Substitutions in a minibinder against phosphate propanoyltransferase

The target is phosphate propanoyltransferase, or possibly one domain of it, from Eubacteriales Family XIII. Incertae Sedis. The site consists mostly of loops and strands, with several glycines and prolines among charged side chains.

Target sequence: MATLDVNVEVSARHVHLSQEDIEKLFGAGYELKVKKEIAGGFVAEERLTITGPKRSMERVAILGPARKGTQIELAATDARSLGVDAPIRLSGDLAGTPGIKLTAENGNSVETEAGCIVAQRHVHLSEEDAAKLGVEQNQNVDLKIDTGKKRALVFGDVIVRIGGPVSVVHLDTDEGNAACTGRACVGTVIAE

Starting minibinder, 86 residues: GKEELEKIAEKLLRKVVKFSGGDPGYLGHYYAKHEAEKLPLEERKIFLEALKKLAEKYGKEEDKKYALYYMIRAAQMAVKKKKAAQ

The predicted pose of the binder on its target:
Amino acid sequence: MATLDVNVEVSARHVHLSQEDIEKLFGAGYELKVKKEIAGGFVAEERLTITGPKRSMERVAILGPARKGTQIELAATDARSLGVDAPIRLSGDLAGTPGIKLTAENGNSVETEAGCIVAQRHVHLSEEDAAKLGVEQNQNVDLKIDTGKKRALVFGDVIVRIGGPVSVVHLDTDEGNAACTGRACVGTVIAE
Amino acid sequence: GKEELEKIAEKLLRKVVKFSGGDPGYLGHYYAKHEAEKLPLEERKIFLEALKKLAEKYGKEEDKKYALYYMIRAAQMAVKKKKAAQ
Repeated sequence: MATLDVNVEVSARHVHLSQEDIEKLFGAGYELKVKKEIAGGFVAEERLTITGPKRSMERVAILGPARKGTQIELAATDARSLGVDAPIRLSGDLAGTPGIKLTAENGNSVETEAGCIVAQRHVHLSEEDAAKLGVEQNQNVDLKIDTGKKRALVFGDVIVRIGGPVSVVHLDTDEGNAACTGRACVGTVIAE
Repeated sequence: GKEELEKIAEKLLRKVVKFSGGDPGYLGHYYAKHEAEKLPLEERKIFLEALKKLAEKYGKEEDKKYALYYMIRAAQMAVKKKKAAQ
């Protein structure tokens, strides 16, 4: 049994747009405006309303740069509120997932054919950290979180994603709330 | 130096392709941003040009093309940010 302490970050619901959908919403050749840089891209200044069968959610963040396919990442609670049956998937695995209506502040909209997912919890590990843990790409590991707030738990089904200069776990807001993480904390990855 | 940064750019491209599984947005951006931010402005420009040369070299290889798209955009942002700080 090998362990490693890693930073844990919680992400609220957000949208990655394809260039095609950016152009449908904002016009030909449009490039999203950077509000804030983050590890894997940026938070855009533009925001969207997302509309499901039961309700809409306003001012949903867009992350850029453009991706190959439009992806709407939801916590399970968000999906239930919207009335969307979003399966648990890794980023990019969008085939057969439900779509949703996206509306820009200018009033333009697009209805996607797919893209709604609950993101599978995962840990990005640097090559060095993956070697320390003795783990391989796509291996399942556990994540223990104990913030001292009587919500200690171990998450199973954490998928290893090797690569990047820094190791970090990504959770959604349901997962963060269950473990009382706040926006960020330290967790222990447990392999074997 | 220029030769060293060109080697670094190609090494990072290989890692992005290896680990991204065909969706290079996160890793492409993250690797290029992380490397560029270590560098002073003139070296950031050299690193950016190294990535652009790789894009010319590998323009017909789909996986590398997508990876380089994200890496180039991250390096461009890093150059712009450093210019604004001066």

Every structure and binding verdict here comes from computation, not measurement. Each design makes one substitution in the incumbent, the best design so far, and is compared with it.

If we introduce L27F, does predicted binding go down?

Result: Yes, it drops sharply. In binder helix 2, L27 rests against target G163, whereas the variant cannot be placed on the target with confidence. The ring may be too bulky, but there are no reliable contacts to confirm this.

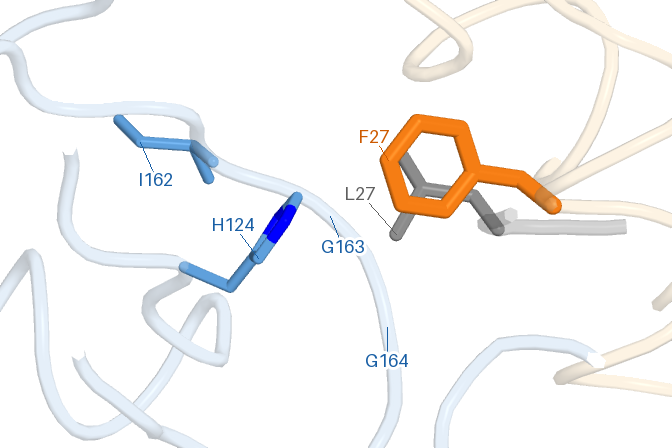
L27F, with the old side chain gray, the new one orange, and target H124, I162, G163 and G164 blue. Each close-up shows one of several predicted models, with close polar atoms joined by dashes; a bond that most other predictions lack is treated as absent in the text.

Does F19Y improve binding, or is it a liability?

Result: It greatly improves predicted binding and joins the incumbent. The helix 1 ring still lies against target E127, I162 and G163, and its new hydroxyl hydrogen-bonds to E127. Adding that bond without sacrificing packing probably explains the gain.

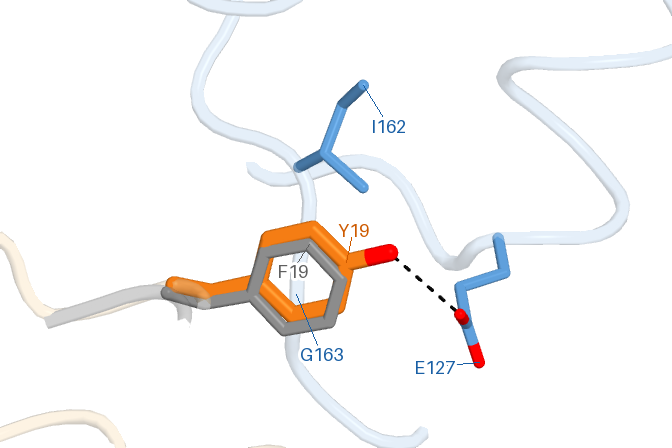
F19Y with target E127, I162 and G163.

Is the Y26W variant worth pursuing for binding?

Result: No, it is predicted to bind worse. In helix 2, Y26 fits against target A39, G40, H124 and H170. Tryptophan keeps only G40 and H124, suggesting that the larger ring fits this surface less well.

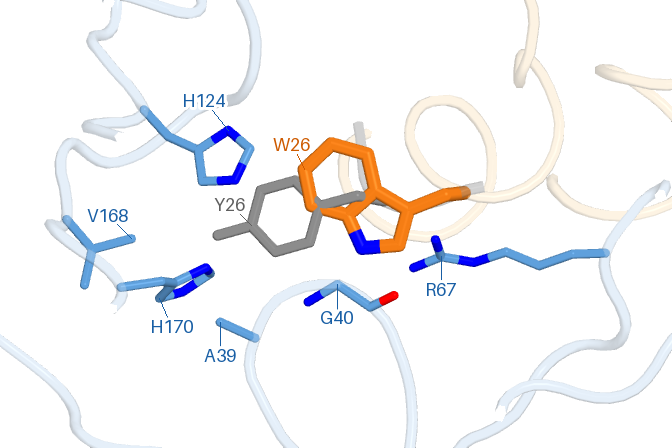
Y26W with target A39, G40, H124 and H170.

Does K15N make this a better or a worse binder?

Result: A far worse binder, by prediction. K15 in helix 1 forms a salt bridge with target E127, which the shorter, uncharged asparagine cannot reproduce. That loss is a plausible cause, though the variant's placement is too uncertain to tell.

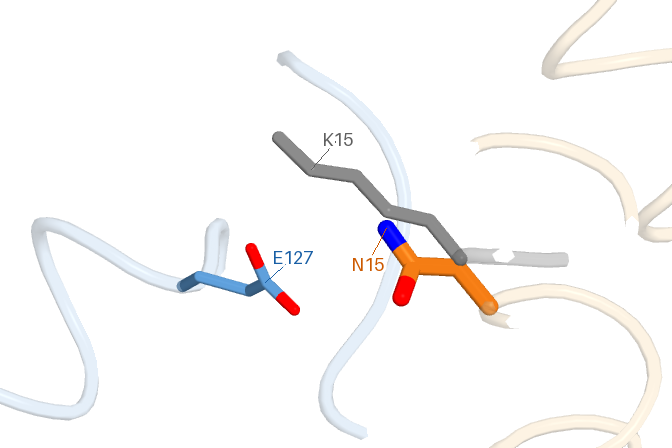
K15N with target E127.

Should we expect R73F to leave binding intact, or change it?

Result: Expect a change for the better, and R73F is carried forward. In helix 4, the incumbent's arginine leans only on target P65, while phenylalanine also reaches V34, G41 and F42. This largely nonpolar patch seems to prefer a ring to a charge.

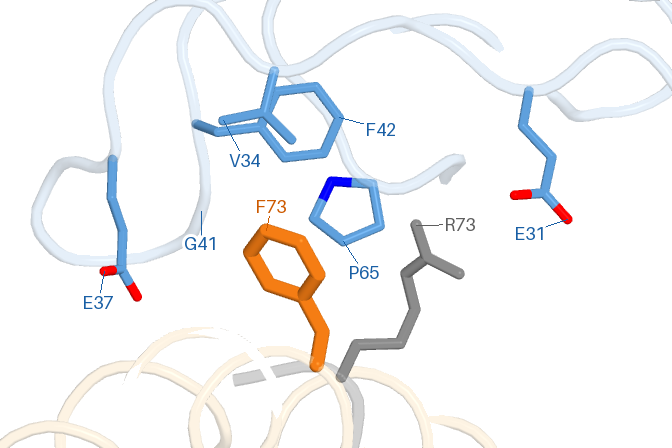
R73F with target V34, G41, F42 and P65.

With F19Y+R73F in place, is the L27F variant a weaker or stronger partner?

Result: Weaker, the prediction suggests. Phenylalanine extends leucine's contact with target G163 to H124 and G164, but binder K15 loses its salt bridge to target E127, among other shifts. The extra bulk may displace useful neighboring interactions.

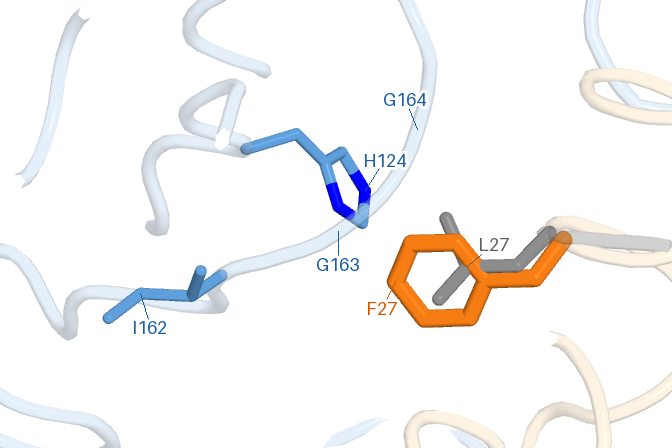
L27F with target H124, I162, G163 and G164.

If we introduce K81Q, does predicted binding go down?

Result: Yes, it drops. K81 in helix 4 pairs with the negative charge of target E37, while glutamine finds no lasting partner. The positive charge appears to matter here.

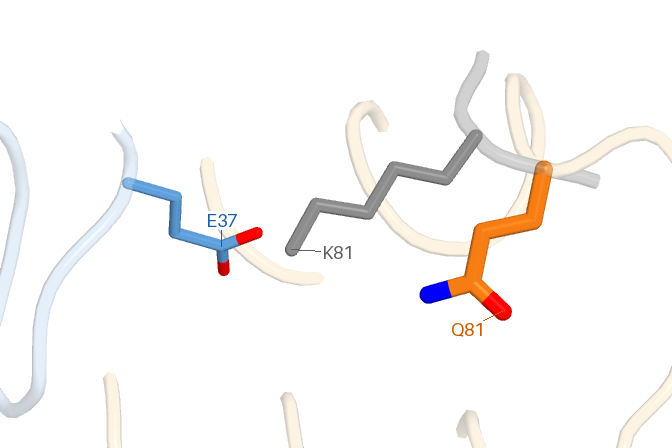
K81Q with target E37.

Does Y70V improve binding, or is it a liability?

Result: It is a large predicted liability. Y70 in helix 4 lies against target P65 and hydrogen-bonds to the backbone of P65 and A66. Valine still touches P65 but has neither the reach nor the hydroxyl for those bonds, which likely explains the loss.

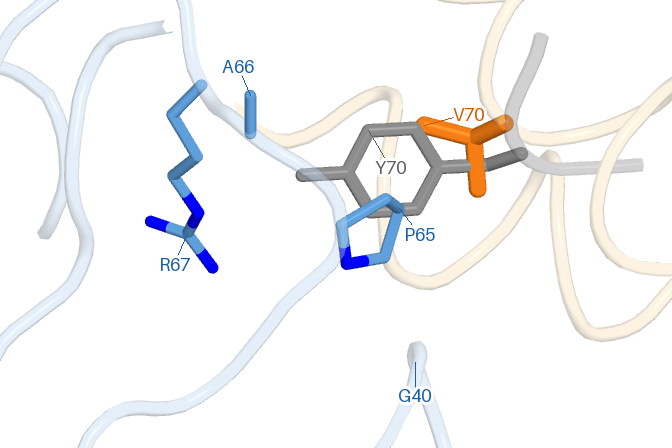
Y70V with target G40, P65, A66 and R67.

Is the H29E variant worth pursuing for binding?

Result: No, its modelled binding is far worse. H29 in helix 2 nestles against target E37, A39, G40 and G41, hydrogen-bonding to E37 and the glycine backbones. Glutamate holds only G40, and its charge may be repelled by target E37.

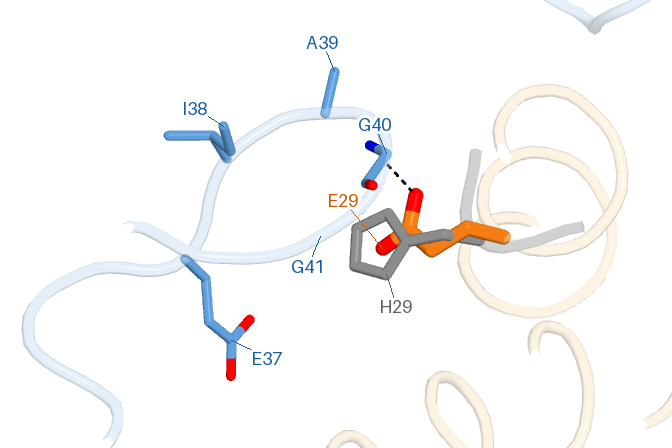
H29E with target E37, I38, A39, G40 and G41.

Does G22E make this a better or a worse binder?

Result: Neither; predicted binding stays comparable, so the incumbent stands. This loop glycine grazes target K68, and glutamate merely brushes target G92 and D93. Neither seems to contribute much.

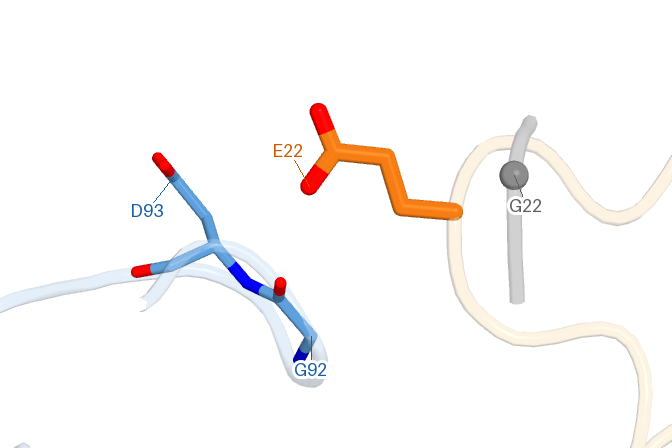
G22E with target G92 and D93.

Should we expect Y69V to leave binding intact, or change it?

Result: Expect it to stay about intact, with the incumbent retained. Both side chains meet target P65 from helix 4, so the aromatic ring appears dispensable.

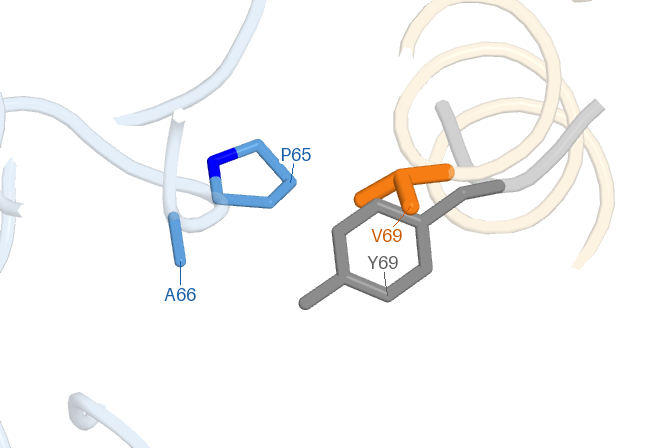
Y69V with target P65 and A66.

Is the Y30M variant a weaker or stronger partner?

Result: Much stronger, as modelled, and it becomes the incumbent. Y30 in helix 2 contacts target G164 and P165 and hydrogen-bonds to the V166 backbone. Methionine gives up that bond and settles against target A39 and P165. A flexible nonpolar chain may fit better, though the contacts alone do not explain so large a gain.

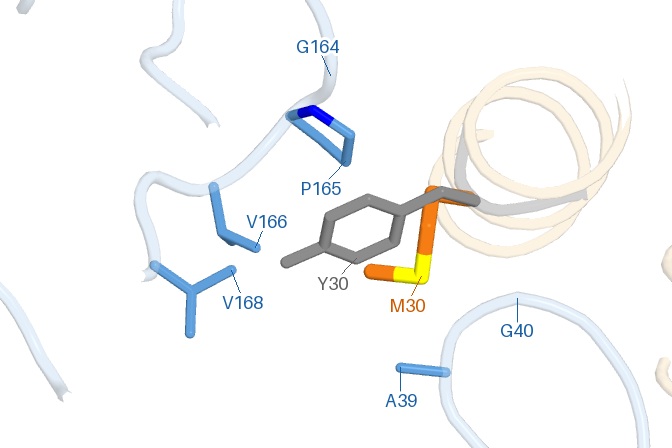
Y30M with target A39, G164, P165 and V166.

If we introduce Y69I, does predicted binding go down?

Result: No, it holds steady, and the incumbent stays. Tyrosine now touches target P65 and A66, while isoleucine keeps just P65. As with valine, a smaller nonpolar side chain seems sufficient.

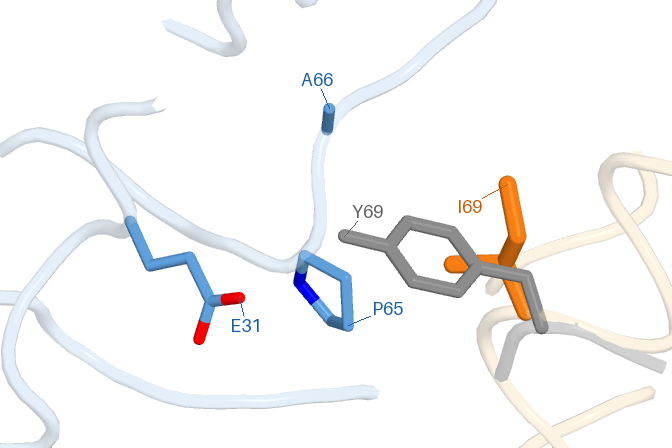
Y69I with target E31, P65 and A66.

Does K33R improve binding, or is it a liability?

Result: Neither; it is predicted to be neutral and is not kept. Lysine in helix 2 rests on target E37, while arginine only skims E37, I38 and A39. Preserving the positive charge may be enough.

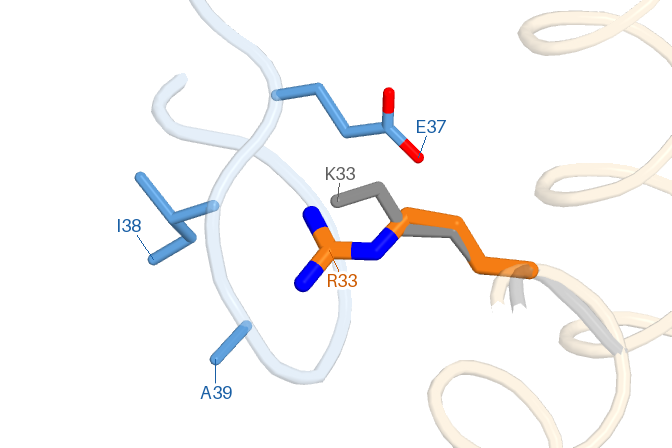
K33R with target E37, I38 and A39.

Is the E62Q variant worth pursuing for binding?

Result: Not for predicted binding, which is about unchanged, so E62 stays. This helix 4 glutamate forms a salt bridge with target K68, which glutamine hardly reaches. Apparently this particular bridge adds little.

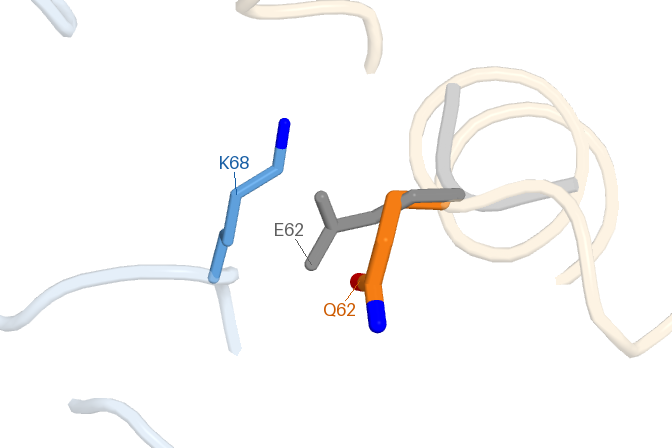
E62Q with target K68.

Does Y19N make this a better or a worse binder?

Result: A worse binder, by prediction. Asparagine loses tyrosine's hydrogen bonds to target E127 and Q137 along with its close packing, leaving faint contact with Q137 and I162. Together with F19Y, this suggests that the position needs a polar group held out on a ring.

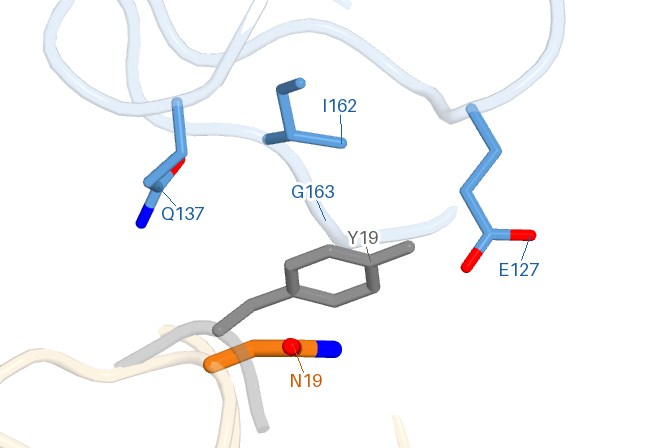
Y19N with target E127, Q137, I162 and G163.

The best design overall is F19Y+Y30M+R73F. Its interface is confidently modelled, and its predicted binding is far better than that of the starting design.

Final sequence: GKEELEKIAEKLLRKVVKYSGGDPGYLGHMYAKHEAEKLPLEERKIFLEALKKLAEKYGKEEDKKYALYYMIFAAQMAVKKKKAAQ

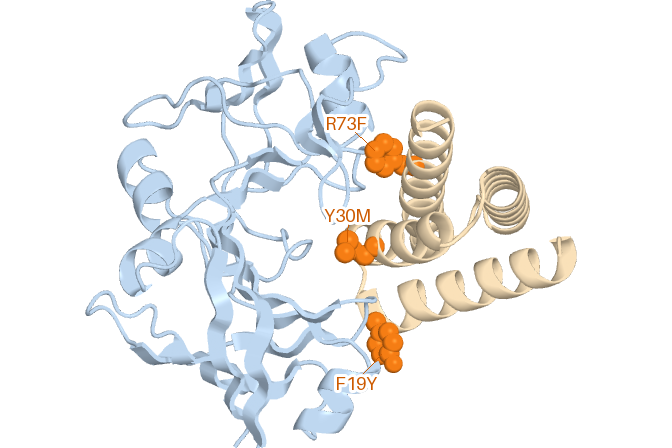
The whole final complex, with the target pale blue, the binder pale orange, and side chains that differ from the start as orange spheres.

What does this target want from a binder? In helix 1, the predictions favor a positive K15 and a hydrogen-bonding Y19, both facing target E127. In helix 2, they favor Y26 against target H124 and H170, leucine at 27 beside target G163, H29 bonded to target E37, G40 and G41, and flexible, nonpolar M30 against target A39 and P165. In helix 4, they favor Y70 bonded to the target's P65 backbone, aromatic F73 on the patch around target V34 and F42, and a positive K81 near target E37.

They disfavor larger side chains at binder positions 26 and 27, short ones at 19 and 70, a negative charge at 29, and loss of the positive charge at 15 or 81. Binder positions 22, 33, 62 and 69 tolerate the substitutions tried, with little change in predicted binding.